Q: What is the target, and where does the binder sit on it?

A: It is a UspA domain-containing protein from Candidatus Cloacimonadota, possibly just one domain of it. The site combines a strand near the C-terminus, a neighbouring helix and the surrounding loops. The binder, a 67-residue minibinder, pairs its third strand with that target strand and lays its first helix over a largely hydrophobic patch alongside.

Q: Here is the target sequence: MKSLVVAIEFPIKRRELVDIAKKMAVEFKAKLHIVHSESVDSYIQHIVVEDNLQLTDEIMQQYKENFKKQLNDLQDELSADKIEAECILIEGPSVDGILKIAKEVEAEMIIIGSHEHGKFYHLIFGSTHNLLIKKSTIPILIIPPHIKE

And here is the starting binder: SKEEIKRLIKMAISFLLNELEEPDDGAKIEITLEIVKNDDNLLIELVAEVESKDKLPAFVYFPLKKN

Predicted complex (target, then binder):
């Protein structure tokens, strides 16, 4: 059984990466290890500041429970499609967590989406992508948004 | 290894072909592959394009460092 690590964003509204991962799991008979591409704490802090809210332990926990629910819903969907998968909420820095999981499951590849697209030499990635590229010992597949006109 | 790279390219090409929308009759499908080596990794860029501007890029970073 091959293993793939898939790093998705919060909230899970970009179905394209999930749909790609499902197809790859079927075609290559791979188990999916679905994680998030950004630190949960950093993402929550960003939202709270943008909404002019004070970050409290209660607010932090409320958002974390919402993220857990989203991952559980995804797990149920994948199970209904008979895809072997585990969806994991990483405590702490997401890059280190992604790499730890990839080593533990002997993943063949890390799959992560991108918000930006561009030409070969001008692609600009966020800090998560750059850290993964710098630290990873396994291949990374980066999937930019589908370009339609 | 070369075999790992070949396998990854096959996976990426298969993914791109599966994600393309059904083209019109007579439409051209172009797949461009570029491979660039830098200090720490081999960058593989794959782009699938249908004449009607349906364009799907993918990038594979293959690490060259071995642990």
């Amino acid at each position: 059984m091959k293993s793939l690590v898939v790093a998705i964003e919060f909230p899970i509204k970009r179905r394209e990466l999930v749909d790609i991962a499902k197809k790859m799991a079927v075609e290559f008979k791979a188990k999916l290890h679905i994680v998030h591409s950004e630190s949960v704490d950093s993402y929550i802090q960003h939202i709270v500041v943008e909404d002019n809210l004070q970050l409290t332990d209660e607010i932090m926990q409320q958002y974390k429970e919402n993220f857990k629910k989203q991952l559980n819903d995804l797990q149920d969907e994948l199970s209904a499609d008979k895809i072997e998968a585990e969806c994991i909420l990483i405590e702490g820095p997401s890059v280190d967590g992604i790499l730890k999981i990839a080593k533990e499951v002997e993943a063949e590849m890390i799959i992560i989406g991108s918000h930006e697209h561009g030409k070969f030499y001008h692609l600009i990635f966020g800090s998560t992508h750059n850290l993964l590229i710098k630290k990873s010992t396994i291949p990374i597949l980066i999937i930019p948004p589908h370009i339609k006109e | 290894s070369k075999e790992e790279i070949k396998r990854l390219i096959k996976m990426a090409i298969s993914f791109l072909l599966n994600e393309l929308e059904e083209p019109d009759d007579g439409a051209k499908i172009e797949i461009t592959l570029e491979i660039v080596k830098n200090d720490d990794n081999l960058l593989i860029e794959l782009v699938a394009e249908v004449e009607s501007k349906d364009k799907l890029p993918a990038f594979v970073y293959f690490p060259l460092k071995k642990n």

How are mutations judged?

A: Every structure and every verdict on binding is computed, not measured. Each trial is compared with the parent, the best design so far, and its mutations carry forward only if they improve on it.

Q: The first trial is S14R. Ser14, on the binder's first helix, hydrogen-bonds to target Glu27. With arginine there, would the complex be more or less stable?

A: About equally stable, by prediction, so the parent stays. Arg14 forms a salt bridge with target Glu27, but exchanging one polar interaction for another may bring little net gain.

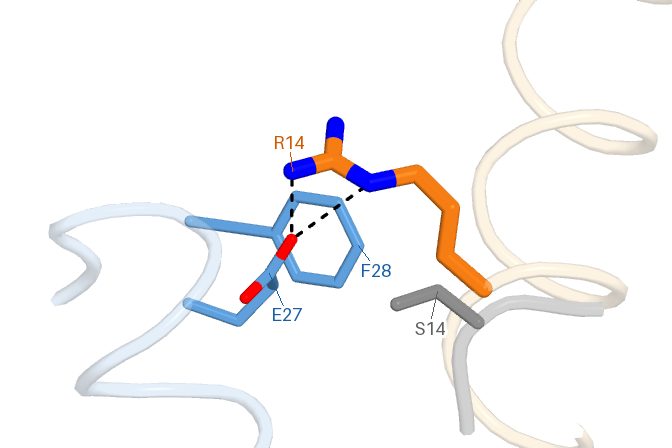
S14R beside target Glu27 and Phe28, with the old side chain gray, the new one orange and target residues blue. Throughout, dashed lines are the polar contacts of just the one model drawn; the text follows the consensus of the predictions, so the two can differ.

Q: Binder Glu19, on the helix, touches target Ile20 and forms a salt bridge with Lys23. Binder Phe59, on the third strand, lies against target Phe120, Leu123 and Pro144. Is E19V with F59I harmful or helpful?

A: Neither, the prediction suggests, and the pair is dropped. The binder shifts: Val19 meets target Ile20, Leu141 and Ile143, while Ile59 meets target Tyr121 and keeps its backbone hydrogen bond to Ile142. New hydrophobic contacts may offset the lost ring and salt bridge.

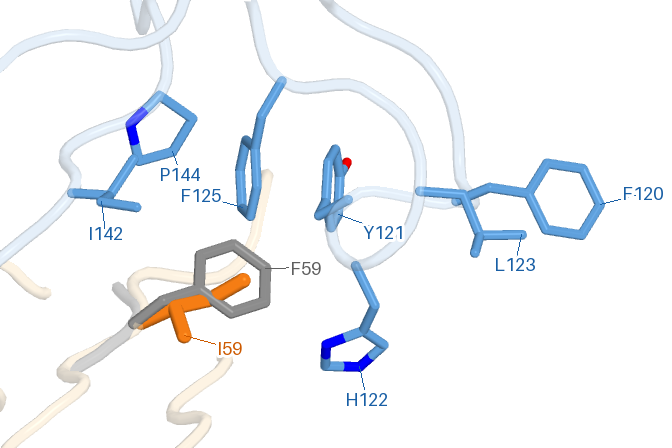
F59I among target Phe120, Tyr121, Leu123, Ile142 and Pro144.

Q: Lys53, on the binder's third strand, only grazes the target's tail, Ile147 to Glu149. Assume K53Q is introduced. Is binding predicted to drop?

A: No, it is predicted to stay level, and the parent stands. Gln53 has no lasting target contact, and binder Lys55 loses a backbone hydrogen bond to target Ile147. This fringe probably contributes little.

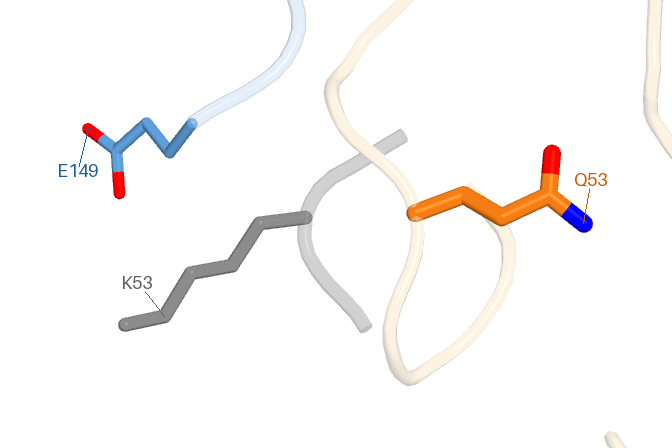
K53Q near target Glu149.

Q: On the same strand, Pro57 rests on target Pro144 and Ile147, and Phe59 on target Phe120, Leu123 and Pro144. Is P57R with F59Y favourable or unfavourable for binding?

A: Strongly favourable in the prediction, and this becomes the parent. Arg57 only brushes target Gly118 and Pro144. Tyr59 keeps target Leu123, Pro144 and the backbone bond to Ile142. Elsewhere, binder Met11 gains contact with target Glu108, and binder Lys66 with target Thr137. Removing proline may relax the strand, or the hydroxyl may suit the nearby target loop, but neither mutation can be credited alone.

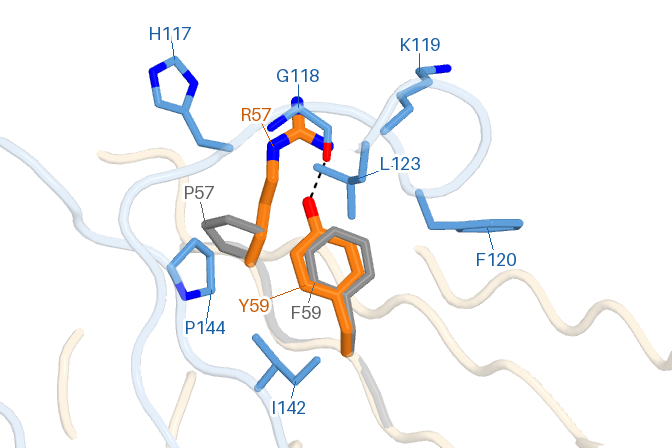
P57R and F59Y with target Gly118, Phe120, Leu123, Ile142 and Pro144.

Q: Neighbouring binder Leu56 leans on target His146. Does L56Q compromise recognition of the target?

A: Yes, predicted recognition is severely compromised, so leucine stays. The binder can no longer be placed reliably, which leaves no new contacts to interpret. Perhaps a nonpolar side chain against the histidine ring secures this end of the strand.

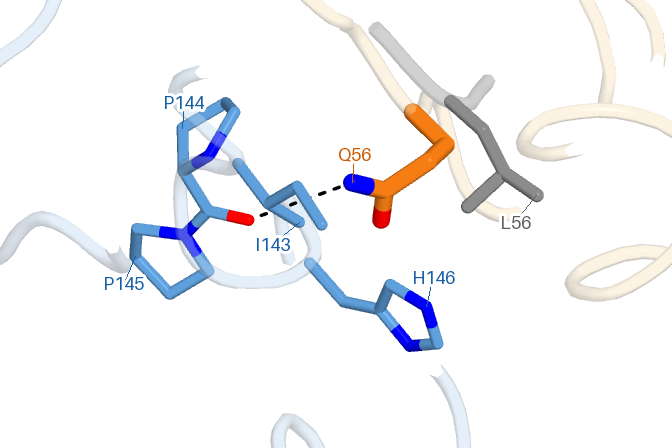
L56Q with target Ile143, Pro144, Pro145 and His146.

Q: Leu16, on the binder's helix, makes no consistent contact with the target. If L16I goes in, is the complex more or less stable?

A: Less stable, as modelled, and it is discarded. Ile16 also stays clear of the target, while binder Met11 loses target Glu108. Isoleucine branches close to the backbone and suits helices less well, so it may disturb the binder's own packing.

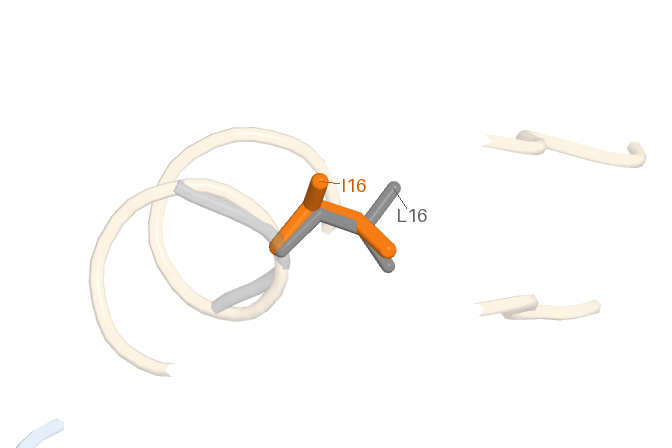
L16I, with no target residue close enough to draw.

Q: In this parent, Glu19 touches target Ile20 and pairs with Lys23, while Tyr59 contacts target Leu123 and Pro144. Is E19V with Y59I harmful or helpful?

A: Harmful, according to the prediction, so neither is kept. The binder shifts, Val19 touches only target Ile20, and Ile59 retains just the backbone bond to target Ile142. Binder Leu8 and Met11 lose hydrophobic contacts too. Gains elsewhere, including a salt bridge from binder Asp39 to target Lys134, seem not to compensate.

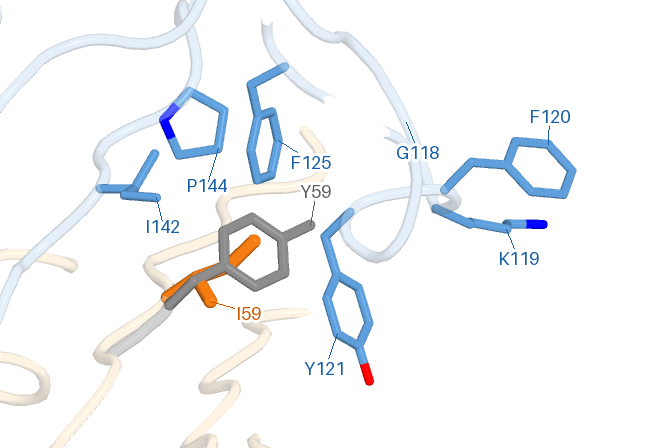
Y59I among target Gly118, Phe120, Tyr121, Ile142 and Pro144.

Q: Ser14 and Asn18 on the binder's helix both hydrogen-bond to target Glu27. Suppose S14K and N18D go in together. Is binding predicted to drop?

A: Yes, it is predicted to drop, and the parent stays. Both hydrogen bonds vanish, with Lys14 only skimming target Glu27 and Asp18 skimming target Lys23. Aspartate may also be unwelcome near a glutamate, though the two effects cannot be separated.

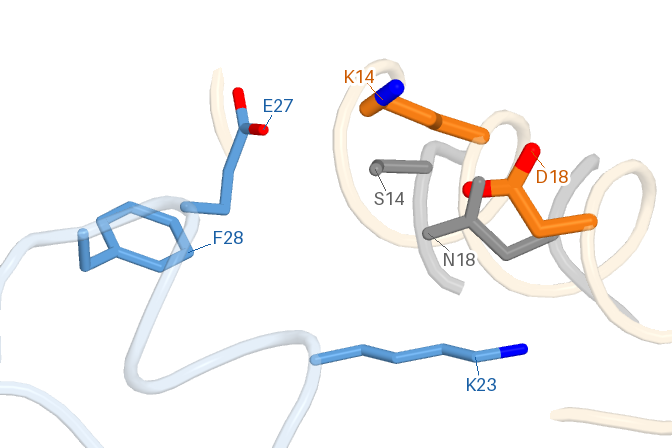
S14K and N18D facing target Lys23, Glu27 and Phe28.

Q: Met11, on the binder's helix, nestles among target Leu4, Met24, Phe28, Glu108 and Met109. State whether M11Y is favourable or unfavourable.

A: Unfavourable for predicted binding, so methionine remains. Tyr11 reaches the same target residues except Glu108. A flexible methionine probably fits this mostly hydrophobic hollow better than a rigid ring with a polar tip.

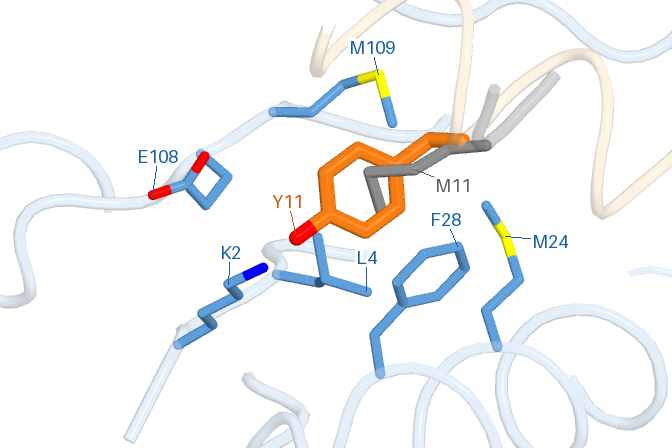
M11Y among target Leu4, Met24, Phe28, Glu108 and Met109.

Q: Val36, on the binder's first strand, has no regular partner on the target. Does V36G compromise recognition?

A: Yes, recognition is expected to suffer, and valine stays. Gly36 makes glancing contact with target Phe120, and binder Met11 loses target Glu108. Glycine is a poor strand former and may loosen the binder's sheet.

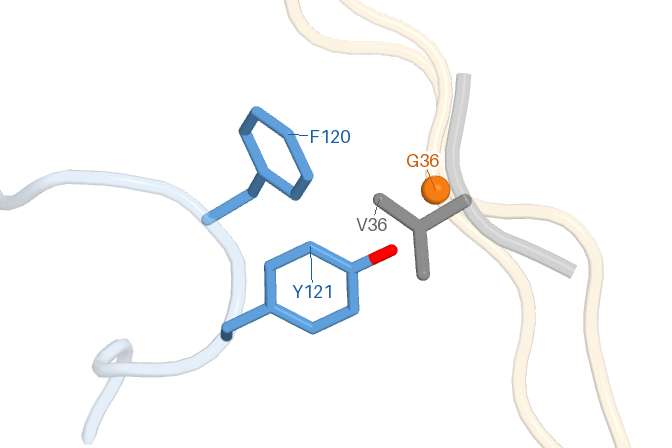
V36G near target Phe120 and Tyr121.

Q: Leu33, on that same strand, also lacks a persistent target contact. With L33I, would the complex be more or less stable?

A: More stable, by prediction, making this the new parent. Ile33 gains no target partner, so contacts do not explain the result. Isoleucine's preference for strands might firm up the fold.

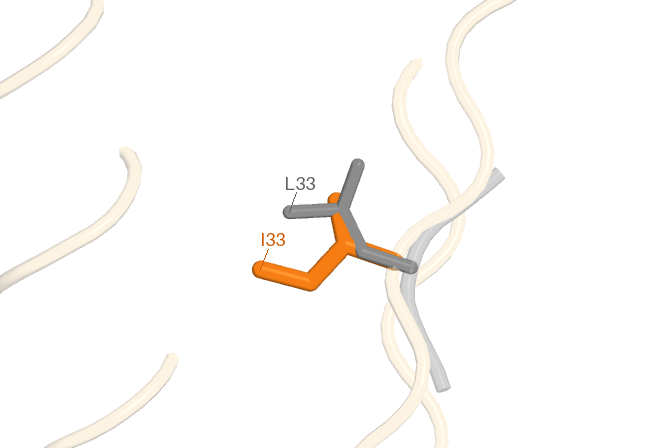
L33I, with no target residue near enough to show.

Q: Binder Tyr59 now lies against target Phe120, Leu123 and Pro144, and hydrogen-bonds to the backbone of Gly118. Is Y59I alone harmful or helpful?

A: Harmful, as computed, so tyrosine stays. Ile59 keeps target Pro144 and the backbone pairing with Ile142, but loses the other three. It seems too short to span this patch, and it has no hydroxyl to offer.

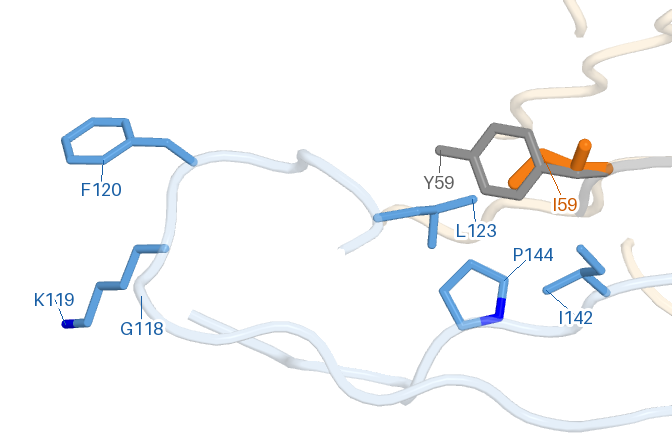
Y59I with target Gly118, Phe120, Leu123, Ile142 and Pro144.

Q: Phe62, on the binder's third strand, sits against target Pro139. Assume F62Y is introduced. Is binding predicted to drop?

A: No, it is predicted to rise, and F62Y joins the parent. Tyr62 still sits against target Pro139, preserving a favourable pairing of aromatic ring and proline. No new contact accounts for the gain.

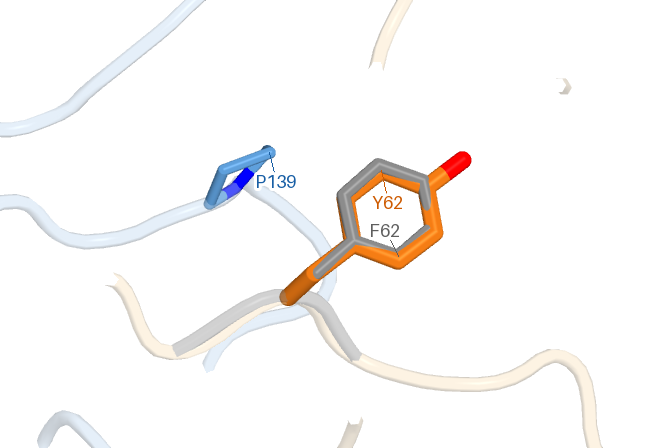
F62Y beside target Pro139.

Q: Binder Ser14 currently hydrogen-bonds to target Glu27 and touches Phe28. On this parent, is S14R favourable or unfavourable?

A: Unfavourable in the prediction, though it looks neutral on the starting design. Serine stays. Arg14 forms a salt bridge with target Glu27 and still touches Phe28, and binder Asn18 gains a hydrogen bond to that glutamate, so the contacts do not explain the decline. Confining a long, charged side chain may cost as much as it returns, or more.

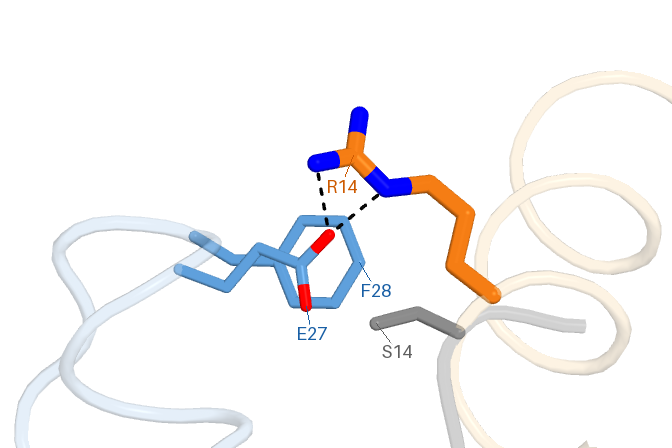
S14R next to target Glu27 and Phe28.

Q: Pro63, on the binder's third strand, tucks against target Thr137, Ile138 and Pro139. Does P63K compromise recognition?

A: Yes, modelled recognition falls sharply, and proline is retained. Lys63 leaves all three partners and only brushes target Lys134 and Ser136. Binder Arg7, Leu8 and Asp54 also lose contacts, despite gains elsewhere. The compact, rigid proline probably fits this target loop and helps seat the whole binder.

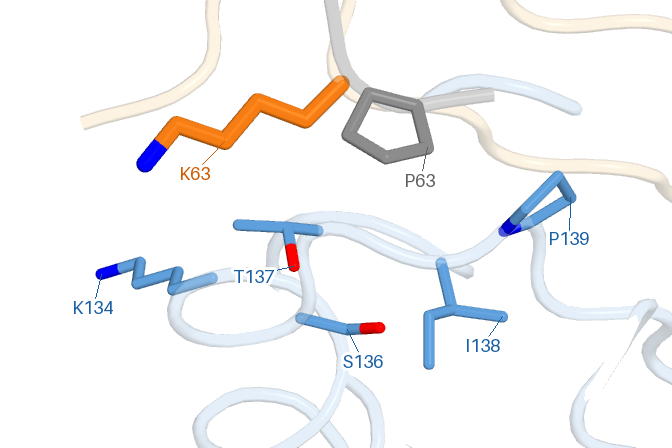
P63K with target Lys134, Ser136, Thr137, Ile138 and Pro139.

Q: Binder Met11 now touches target Phe28, Glu108 and Met109. If M11Y goes into this parent, is the complex more or less stable?

A: Again it is predicted to be less stable, and the mutation is dropped. Tyr11 gains target Leu4 but loses Glu108, and binder Arg7 comes close to the like charge of target Lys2. The bulkier ring may nudge the helix out of its preferred position.

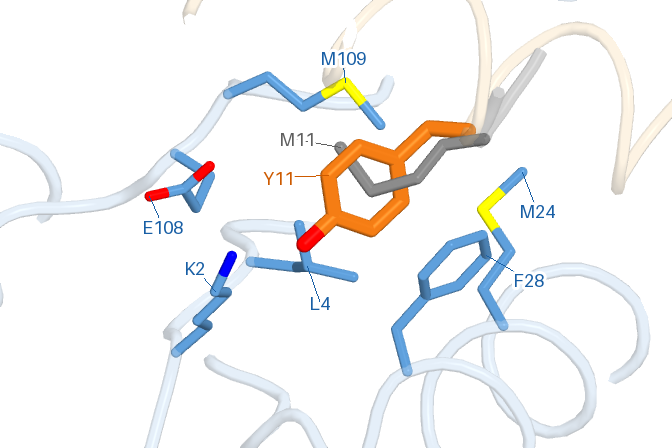
M11Y amid target Lys2, Leu4, Phe28, Glu108 and Met109.

Q: Glu45, on the binder's second strand, lies against target Phe120. Is E45Y harmful or helpful?

A: Neither, going by the prediction, so the parent stands. Tyr45 contacts target Tyr121 instead, while binder Tyr59 loses target Phe120. One aromatic contact may simply replace another.

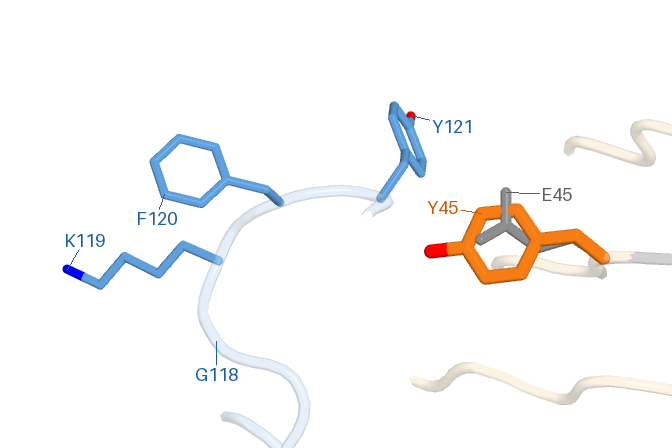
E45Y near target Gly118, Lys119, Phe120 and Tyr121.

Q: Which design is best overall?

A: The one carrying L33I, P57R, F59Y and F62Y. It is predicted to bind far better than the start, with a confidently modelled interface. Its sequence is: SKEEIKRLIKMAISFLLNELEEPDDGAKIEITIEIVKNDDNLLIELVAEVESKDKLRAYVYYPLKKN

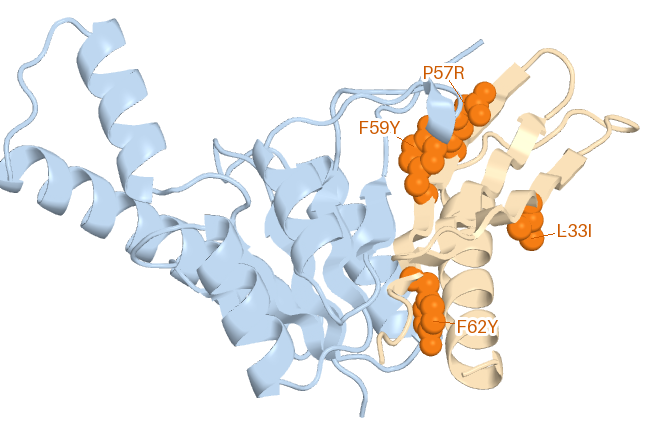
The whole final complex, with the target pale blue, the binder pale orange and side chains that differ from the start as orange spheres.

Q: What does this target want from a binder?

A: The predictions favour a strand whose backbone pairs with target Ile140 and Ile142, with ring-shaped and hydrophobic side chains along it. Binder Tyr59 reaches the target's Gly118 to Leu123 region, Tyr62 covers target Pro139, and Tyr61, never varied, meets target Phe125 and Ile133. On either side, binder Leu56 against target His146 and binder Pro63 against the target's Thr137 to Pro139 loop look especially sensitive. Binder Arg57 is supported only in combination with Tyr59.

On the binder's helix, they favour flexible, nonpolar Met11 by target Phe28 and Met109, and small, polar Ser14 by target Glu27. Binder Leu8 and Phe15 add hydrophobic contact, while Arg7 and Glu19 form salt bridges with target Glu108 and Lys23. In supporting positions, residues suited to the binder's fold fare best: Leu16 in the helix, Ile33 and Val36 in the sheet.

The predictions argue against glutamine at binder position 56, lysine at 63, isoleucine at 16 or 59, tyrosine at 11 and glycine at 36. Long, positive side chains at 14 bring no predicted benefit, even when they add a salt bridge.